Designing an antibody Fv against a DUF3263 domain-containing protein

The binder covers a mostly helical patch on a DUF3263 domain-containing protein from Nocardiaceae. One stretch offers aromatic rings and a proline beside basic side chains, and a short loop leads from there to a helix bearing a glutamate and small nonpolar residues. All structures here are computed, and each outcome reflects a prediction about the interface, with no affinity ever measured.

Target sequence: MQRHTEDQIVLEFARKWEPYGGADASEILVCFGLSVDQYRARLQSALTRQSALDLDPTLYRRLLRYATTR

Starting Fv: VH: QVQLVESGGGVVQPGRSLRLSCAASGFTFSSYFMHWVRQAPGKGLEWVAVISASGGQTYSVDSVKGRFTISRDNSKNTLFLQMNSLRAEDTAVYYCAKGVHRFIPIGGMDVWGQGTTVTVSS VL: QSVLTQPPSVSAAPGQKVTISCSGSSSNIERGYVSWYQQLPGTAPKLLIYDNNKRPSGIPDRFSGSKSGTSTTLGITGLQTGDEADYYCGTFDTSIKGDVFGGGTKLTVL

A model of the two together, with the target as the first chain:
Amino acid sequence: MQRHTEDQIVLEFARKWEPYGGADASEILVCFGLSVDQYRARLQSALTRQSALDLDPTLYRRLLRYATTR
Amino acid sequence: QVQLVESGGGVVQPGRSLRLSCAASGFTFSSYFMHWVRQAPGKGLEWVAVISASGGQTYSVDSVKGRFTISRDNSKNTLFLQMNSLRAEDTAVYYCAKGVHRFIPIGGMDVWGQGTTVTVSS
Amino acid sequence: QSVLTQPPSVSAAPGQKVTISCSGSSSNIERGYVSWYQQLPGTAPKLLIYDNNKRPSGIPDRFSGSKSGTSTTLGITGLQTGDEADYYCGTFDTSIKGDVFGGGTKLTVL
Repeated sequence: MQRHTEDQIVLEFARKWEPYGGADASEILVCFGLSVDQYRARLQSALTRQSALDLDPTLYRRLLRYATTR
Repeated sequence: QVQLVESGGGVVQPGRSLRLSCAASGFTFSSYFMHWVRQAPGKGLEWVAVISASGGQTYSVDSVKGRFTISRDNSKNTLFLQMNSLRAEDTAVYYCAKGVHRFIPIGGMDVWGQGTTVTVSS
Repeated sequence: QSVLTQPPSVSAAPGQKVTISCSGSSSNIERGYVSWYQQLPGTAPKLLIYDNNKRPSGIPDRFSGSKSGTSTTLGITGLQTGDEADYYCGTFDTSIKGDVFGGGTKLTVL
């Protein structure tokens, strides 16, 4: 339950930043206290859990591509 | 409660500068993207610029790039628009507007000020 | 002139329903999140719909939004004379990396 709620927060943040090409490092830091690399790892983990099954397949693919690009 | 109040408009000649301010209250200003939107007399809405919650990222419409700078002071709950090299086509009511989502750039603008008028004429 | 296309005007009688269309492209309405605004004469815009189809607190459910592909629609039922206003659609556009608005639709309540 706790992880599902955290996944929903990061997925909502990421999906609404997707049209911008991904969130800026300063906004990630302010919102989550994470570096970009830590955020990408958190997003990748959220995308692999069942909470991500509600995402549109095209959006899912774009987010996964972002999360795994280093 | 949640309130935005613009100021700094006026009548100026082409080529001059103005600085607009927007005082925010009733919400955590530093958590929201902020926008400037303008409306020429008898015309529709035109988005001008946006600044991220931290102030670290800005975007603006092509017609004002290089002339207008959006900025914010989160310690004073104030949004700014520095307008340089003003042209007649910049004549409009300028609104500041708050993004609807915390730390997120899209989805809409839920609170608007009443606007401040900028007139650029010779 | 406007990136998003709206009809310039619509009209209907009090108590009836009306829809206002907004057409865009794959770079804006399709990928972005649509919002709708009401502007009463001499006033600032007011948000009616955000995130395509959500109403902020205080907006009655007779206002609704929908999106399909590159098009979006504002629906207003139970029209009142106080609904006479200009209505704008807006969304993020990936090509300009900024927001775009429709040209506006003037609603006349007969």

Numbering runs sequentially along each chain, not by an antibody scheme. Binder residues carry the prefix VH or VL, and unprefixed residues belong to the target. In the starting model, CDR-H2 meets Glu27, CDR-H3 spreads across Lys16, Trp17 and Tyr20, and VL covers the side around Arg15 and Pro19. Each step mutates the incumbent, meaning the best design so far, and its mutations are carried forward only if the variant takes that place.

1. VL Tyr33→Leu/Thr94→Arg is predicted to bind more weakly than the starting design. In CDR-L1, the tyrosine hydrogen-bonds to Arg15 and rests against Lys16, while the CDR-L3 threonine touches Pro19. Leucine cannot supply that bond, and arginine brings bulk and charge beside a nonpolar ring. Either could matter, but the variant cannot be placed reliably on the target.

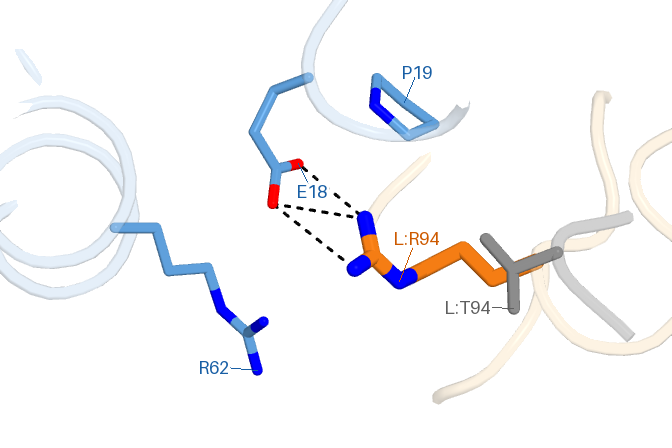
VL Thr94→Arg near Glu18, Pro19 and Arg62, with the old side chain gray, the new one orange and target residues blue. These views use one predicted model apiece and draw its polar contacts as dashes; the discussion ignores those that don't recur across predictions.

2. VH Phe103→Leu gives a predicted loss. This CDR-H3 phenylalanine lies against Val30 and Cys31 and hydrogen-bonds through its backbone to Trp17. The variant's contacts are uncertain, but since leucine is also hydrophobic, the size or flat shape of the ring probably matters.

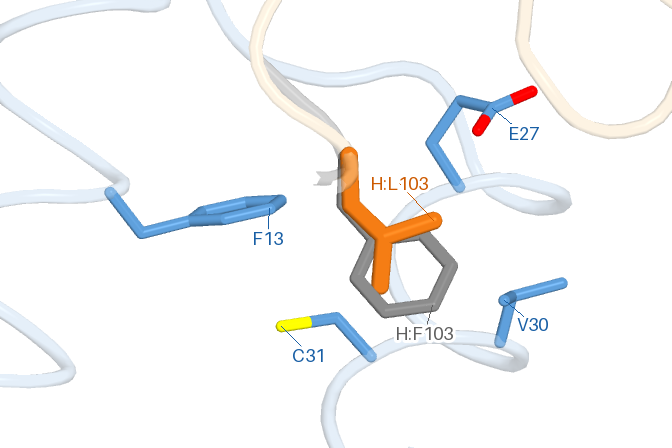
VH Phe103→Leu beside Phe13, Glu27, Val30 and Cys31.

3. With VH Ser54→Arg/VL Phe92→Tyr, predicted binding weakens. The CDR-H2 serine hydrogen-bonds to Ser26 and Glu27, and the CDR-L3 phenylalanine covers Pro19 and Tyr20. Arginine might be too long despite its attraction to glutamate, or the added hydroxyl might fit poorly. No dependable model emerges to tell these apart.

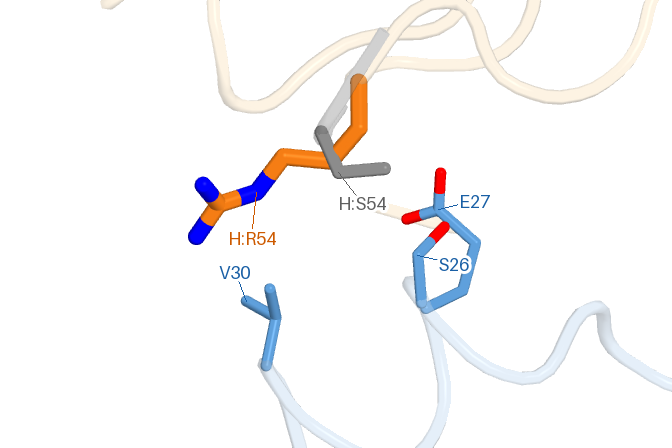
VH Ser54→Arg with Ser26, Glu27 and Val30.

4. VH Ser52→Asn/Ser54→Asn/Pro105→Asn/VL Tyr33→Asp is a predicted loss. It replaces both CDR-H2 serines that bond to Glu27, the CDR-H3 proline seated against Trp17 and Tyr20, and the tyrosine beside Arg15. With so much altered and the new binding geometry unresolved, no single mutation can be blamed.

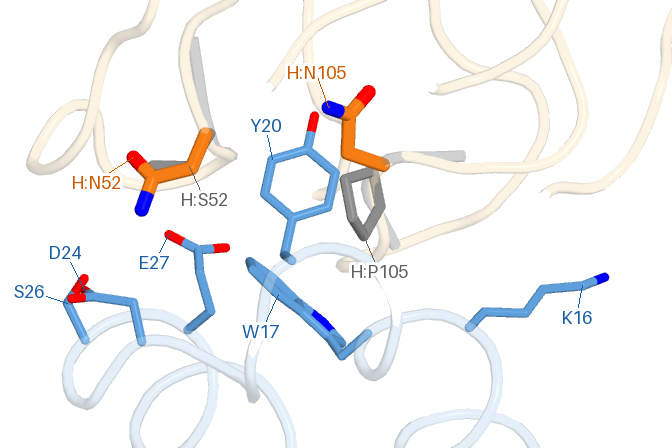
VH Ser52→Asn/Pro105→Asn, laid onto the earlier design's pose, near Trp17, Tyr20 and Glu27.

5. VL Asp51→Leu is predicted to bind more weakly. The CDR-L2 aspartate forms a salt bridge with Lys16, although it also sits near the like charge of Glu12. Leucine removes both attraction and repulsion. Its placement is uncertain, but the result suggests that the attraction is worth more.

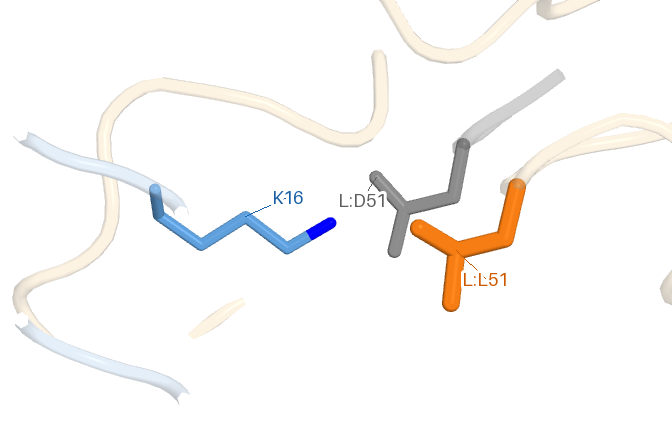
VL Asp51→Leu next to Lys16.

6. A predicted loss follows VH Ser52→Leu/VL Arg31→His. Leucine lacks the hydroxyl that bonds to Glu27, and a mostly neutral histidine is unlikely to maintain the CDR-L1 arginine's salt bridge with Glu18, even if it eases repulsion from Arg62. These are inferences from the old contacts, as the variant has no trustworthy pose.

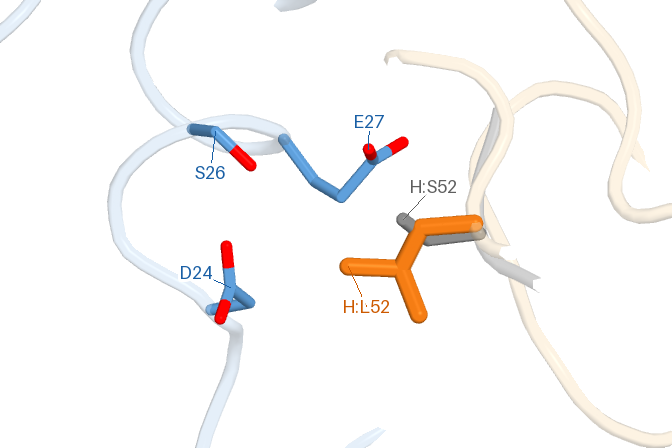
VH Ser52→Leu among Asp24, Ser26 and Glu27.

7. VH Phe103→Tyr/Pro105→Arg is predicted to bind more weakly. Both CDR-H3 positions make largely nonpolar contacts in the incumbent. Tyrosine adds a hydroxyl near Val30 and Cys31, while arginine replaces a compact, rigid ring beside Trp17 and Tyr20 with a long charged chain. Either may disturb the fit, which the model leaves unresolved.

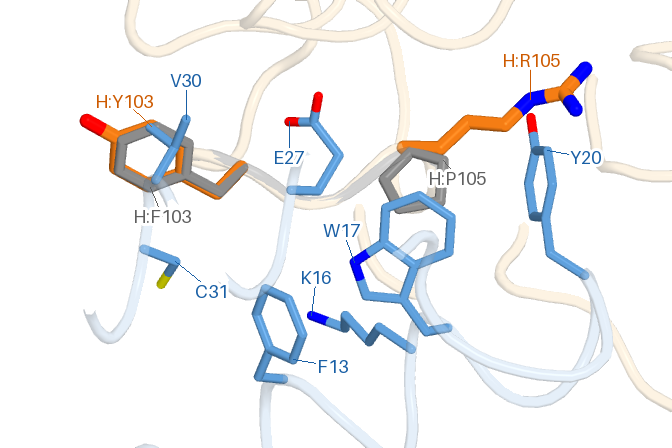
VH Phe103→Tyr/Pro105→Arg, overlaid on the earlier design's pose, with Trp17, Tyr20, Val30 and Cys31.

8. VH Ile106→Glu leaves predicted binding about the same, so the incumbent stays. The CDR-H3 isoleucine touches Lys16, Pro19 and Tyr20, whereas glutamate retains only Lys16. Nearby, VH His101 loses its packing against Lys16 as VH Pro105 gains it, VL Tyr33 settles against Arg15, and VH Gln57 bonds to the Asp24 backbone. These shifts may roughly cancel.

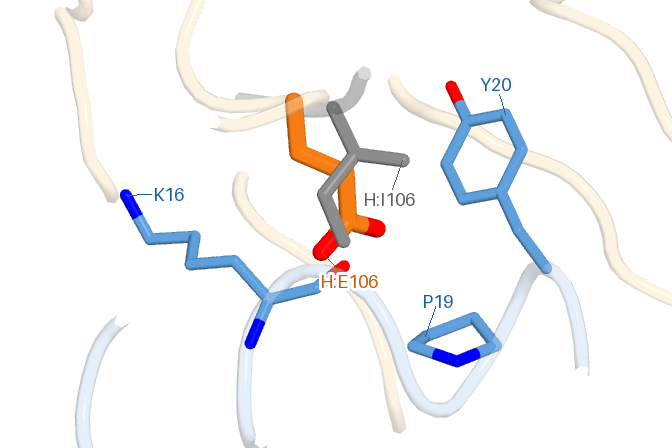
VH Ile106→Glu with Lys16, Pro19 and Tyr20.

9. VL Asp51→Gln brings a predicted loss. Glutamine is polar but cannot form the salt bridge with Lys16, and the variant finds no reliable placement. Since leucine and glutamine both fall short here, the negative charge is probably what counts.

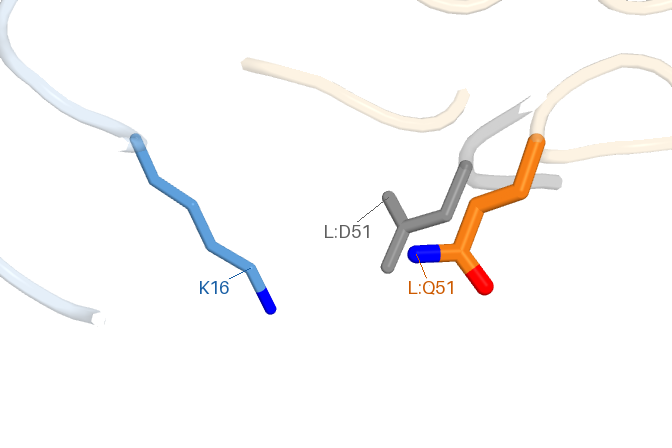
VL Asp51→Gln beside Lys16.

10. Predicted binding is essentially unchanged by VL Thr94→Phe, which is not kept. Threonine rests against Pro19, yet the larger ring only grazes it. Contacts appear elsewhere, from VH Ser54 to Val30, VH Gln57 to the Asp24 backbone and VH Pro105 to Lys16, without a net benefit. A bigger side chain need not cover more target.

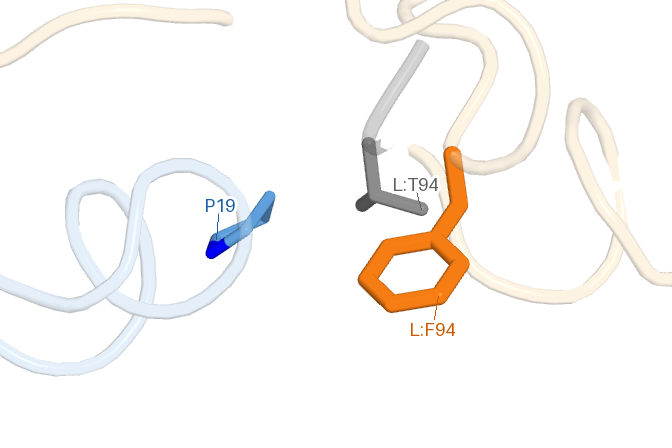
VL Thr94→Phe near Pro19.

11. VH Pro105→Asn/VL Tyr33→Asn is predicted to bind more weakly. Small polar amides replace the rings that meet Trp17 and Tyr20 on one side and Lys16 on the other. Lost packing or a more flexible CDR-H3 could be responsible, though the new contacts cannot be read with confidence.

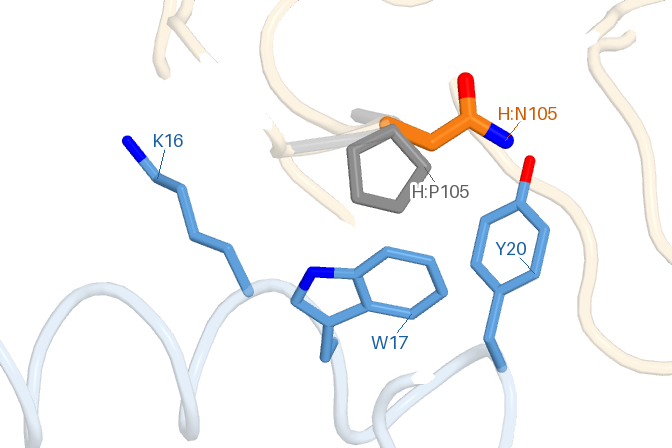
VH Pro105→Asn, superimposed on the earlier design's pose, with Lys16, Trp17 and Tyr20.

12. VH Ser52→Thr/VL Phe92→Met comes out about level in predicted binding, and the incumbent remains. Threonine retains a hydroxyl that could reach Glu27, and methionine could preserve nonpolar contact with Pro19 and Tyr20. This reading is tentative because the variant's pose is uncertain.

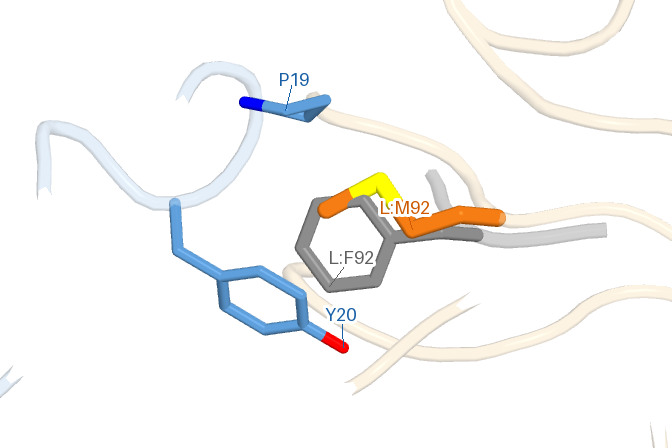
VL Phe92→Met beside Pro19 and Tyr20.

13. For VH Gln57→Thr/Phe103→Tyr/Ile106→His/VL Tyr33→Pro, the result is a predicted loss. The CDR-H2 glutamine that reaches Trp17 and Asp24 is shortened, two nonpolar CDR-H3 side chains become more polar, and proline removes the group that bonds to Arg15 while constraining CDR-L1. The complex is poorly defined, and the effects cannot be separated.

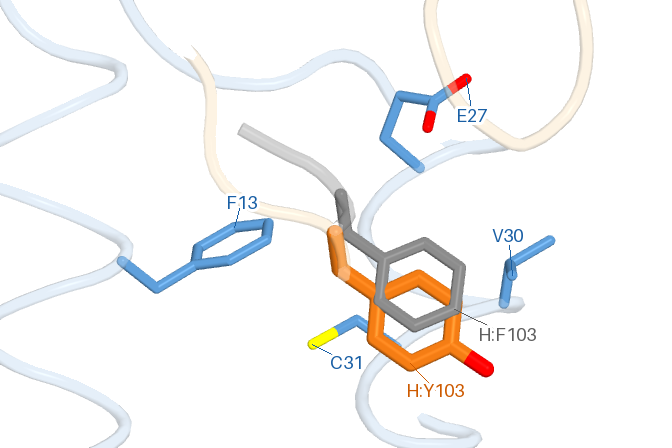
VH Phe103→Tyr with Phe13, Glu27, Val30 and Cys31.

14. VH Phe33→Gln/Ser52→Thr/Ile106→Val/VL Tyr33→Leu is predicted to bind more weakly. The threonine and valine substitutions are conservative, but the others remove aromatic rings, one in CDR-H1 against Trp17 and one in CDR-L1 against Lys16. Poorer packing is a plausible cause, with no reliable structure to confirm it.

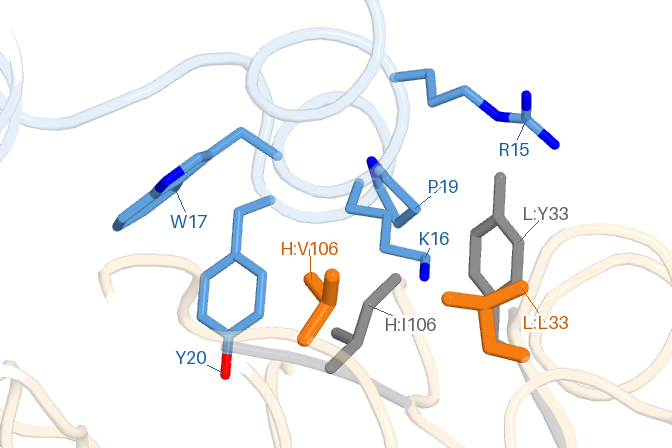
VH Ile106→Val/VL Tyr33→Leu, laid onto the earlier design's pose, near Arg15, Lys16, Pro19 and Tyr20.

15. VH Ser54→Gln/Ile106→His gives a large predicted gain and becomes the incumbent. Glutamine trades the serine's side-chain hydrogen bonds for packing along Ser26, Glu27 and Val30, keeping the backbone bond to Glu27. Histidine gives up Pro19 but stays against Lys16 and Tyr20, and adds a hydrogen bond to the Lys16 backbone that isoleucine's side chain cannot make. VH Gln57 now bonds to the backbone of Gly22 and Asp24, and VH Pro105 takes over packing against Lys16 from VH His101. Longer reach and new bonds to the target backbone may explain the gain, but neither mutation is tested alone. The same histidine appears in step 13, so its companions evidently matter.

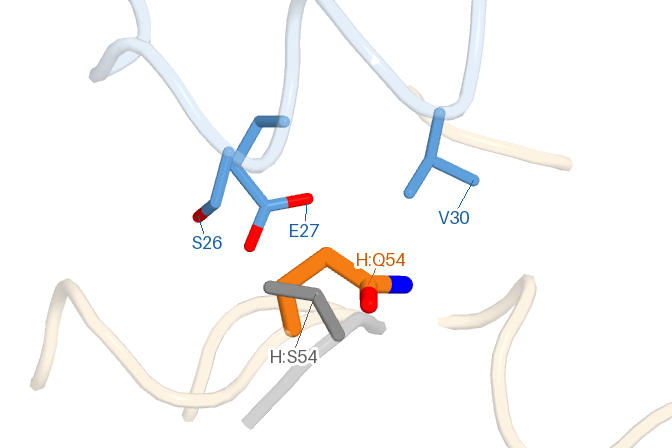
VH Ser54→Gln alongside Ser26, Glu27 and Val30.

16. VH Phe33→Leu is predicted to bind more tightly than the new incumbent and is carried forward. Leucine keeps the CDR-H1 contact with Trp17, and VH Gln57 gains contact with Ala23. A smaller hydrophobic group may let the neighboring loop settle closer, although the contacts explain little of the difference.

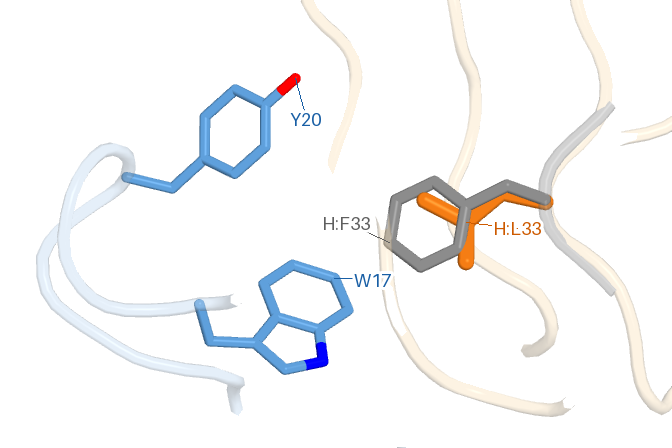
VH Phe33→Leu near Trp17 and Tyr20.

17. VH His106→Trp/VL Lys97→Trp produces a large predicted loss and is dropped. The CDR-H3 tryptophan keeps the bond to the Lys16 backbone but touches Pro19 in place of Tyr20. In CDR-L3, lysine and tryptophan alike only skim Pro19 and Tyr20, while VL Thr94 regains contact with Pro19. Losing Tyr20 is tolerated in step 8, so the contacts do not readily explain so large a drop. Excess bulk at either site is one possibility.

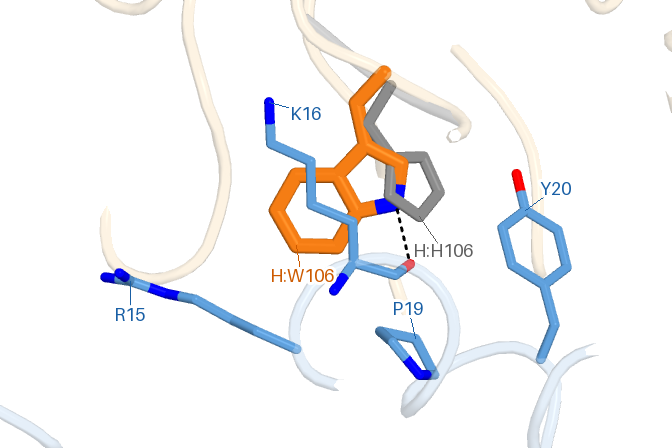
VH His106→Trp with Arg15, Lys16, Pro19 and Tyr20.

18. VH Ala53→Val/Gly99→Glu/VL Gly32→Gln/Tyr33→Trp is predicted to bind more tightly, and all four mutations are kept. In CDR-L1, glutamine reaches Pro19 where glycine has no steady contact, and tryptophan exchanges the hydrogen bond to Arg15 for packing against both Arg15 and Lys16. A broad aromatic face generally suits such long cationic side chains. The CDR-H2 valine preserves the backbone bond to Glu27, and the CDR-H3 glutamate, like the glycine before it, makes no lasting target contact. VH His106 also picks up Pro19, while VL Asp51 again lies near the like-charged Glu12. The contacts point toward CDR-L1, but no mutation is isolated.

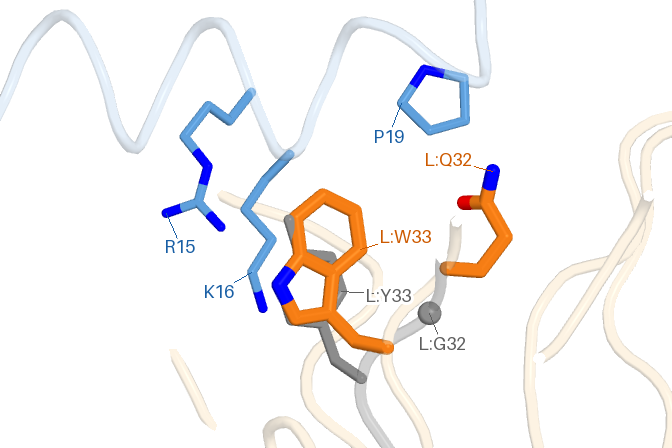
VL Gly32→Gln/Tyr33→Trp beside Arg15, Lys16 and Pro19.

The best design overall is the product of step 18, carrying VH Phe33→Leu/Ala53→Val/Ser54→Gln/Gly99→Glu/Ile106→His and VL Gly32→Gln/Tyr33→Trp. Its interface is modelled with confidence, and it is predicted to bind far more tightly than the start.

Final Fv: VH: QVQLVESGGGVVQPGRSLRLSCAASGFTFSSYLMHWVRQAPGKGLEWVAVISVQGGQTYSVDSVKGRFTISRDNSKNTLFLQMNSLRAEDTAVYYCAKEVHRFIPHGGMDVWGQGTTVTVSS VL: QSVLTQPPSVSAAPGQKVTISCSGSSSNIERQWVSWYQQLPGTAPKLLIYDNNKRPSGIPDRFSGSKSGTSTTLGITGLQTGDEADYYCGTFDTSIKGDVFGGGTKLTVL

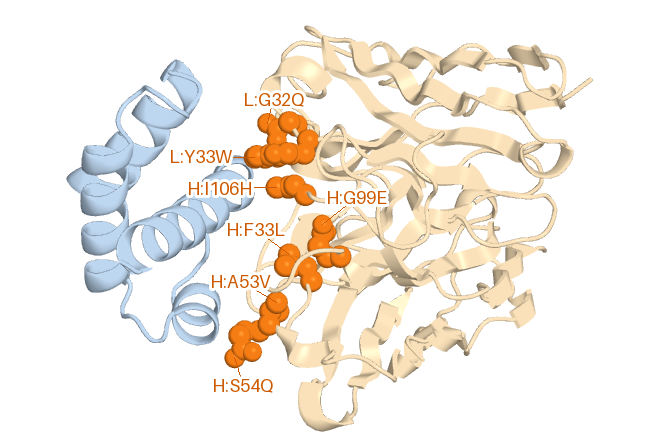
The whole final complex, with the target pale blue, the binder pale orange and side chains that differ from the start as orange spheres.

What does this target want from a binder? The predictions favor a closely fitted nonpolar center: VH Phe103 against Val30 and Cys31, VH Pro105 against Trp17 and Tyr20, and leucine in preference to phenylalanine at VH position 33. VL Phe92 covers Pro19 and Tyr20, and methionine may be tolerated there. VH Tyr59 and VH Ile104 add contacts with Tyr20 and Phe13 respectively, but are never varied.

Around that center, the predictions favor a negative charge at VL position 51 for Lys16 and a small hydroxyl side chain at VH position 52 for Glu27, with VH Gln57 bonding to the target's loop backbone. They also favor VH Gln54 together with VH His106, and VL Gln32 with VL Trp33, though this support comes only from combined mutations.

The clearest things to avoid are neutralizing VL Asp51 and replacing VH Phe103 with leucine. Every combination that removes VH Pro105 or leaves VL position 33 without an aromatic ring is also a predicted loss, and paired tryptophans at VH position 106 and VL position 97 are strongly disfavored.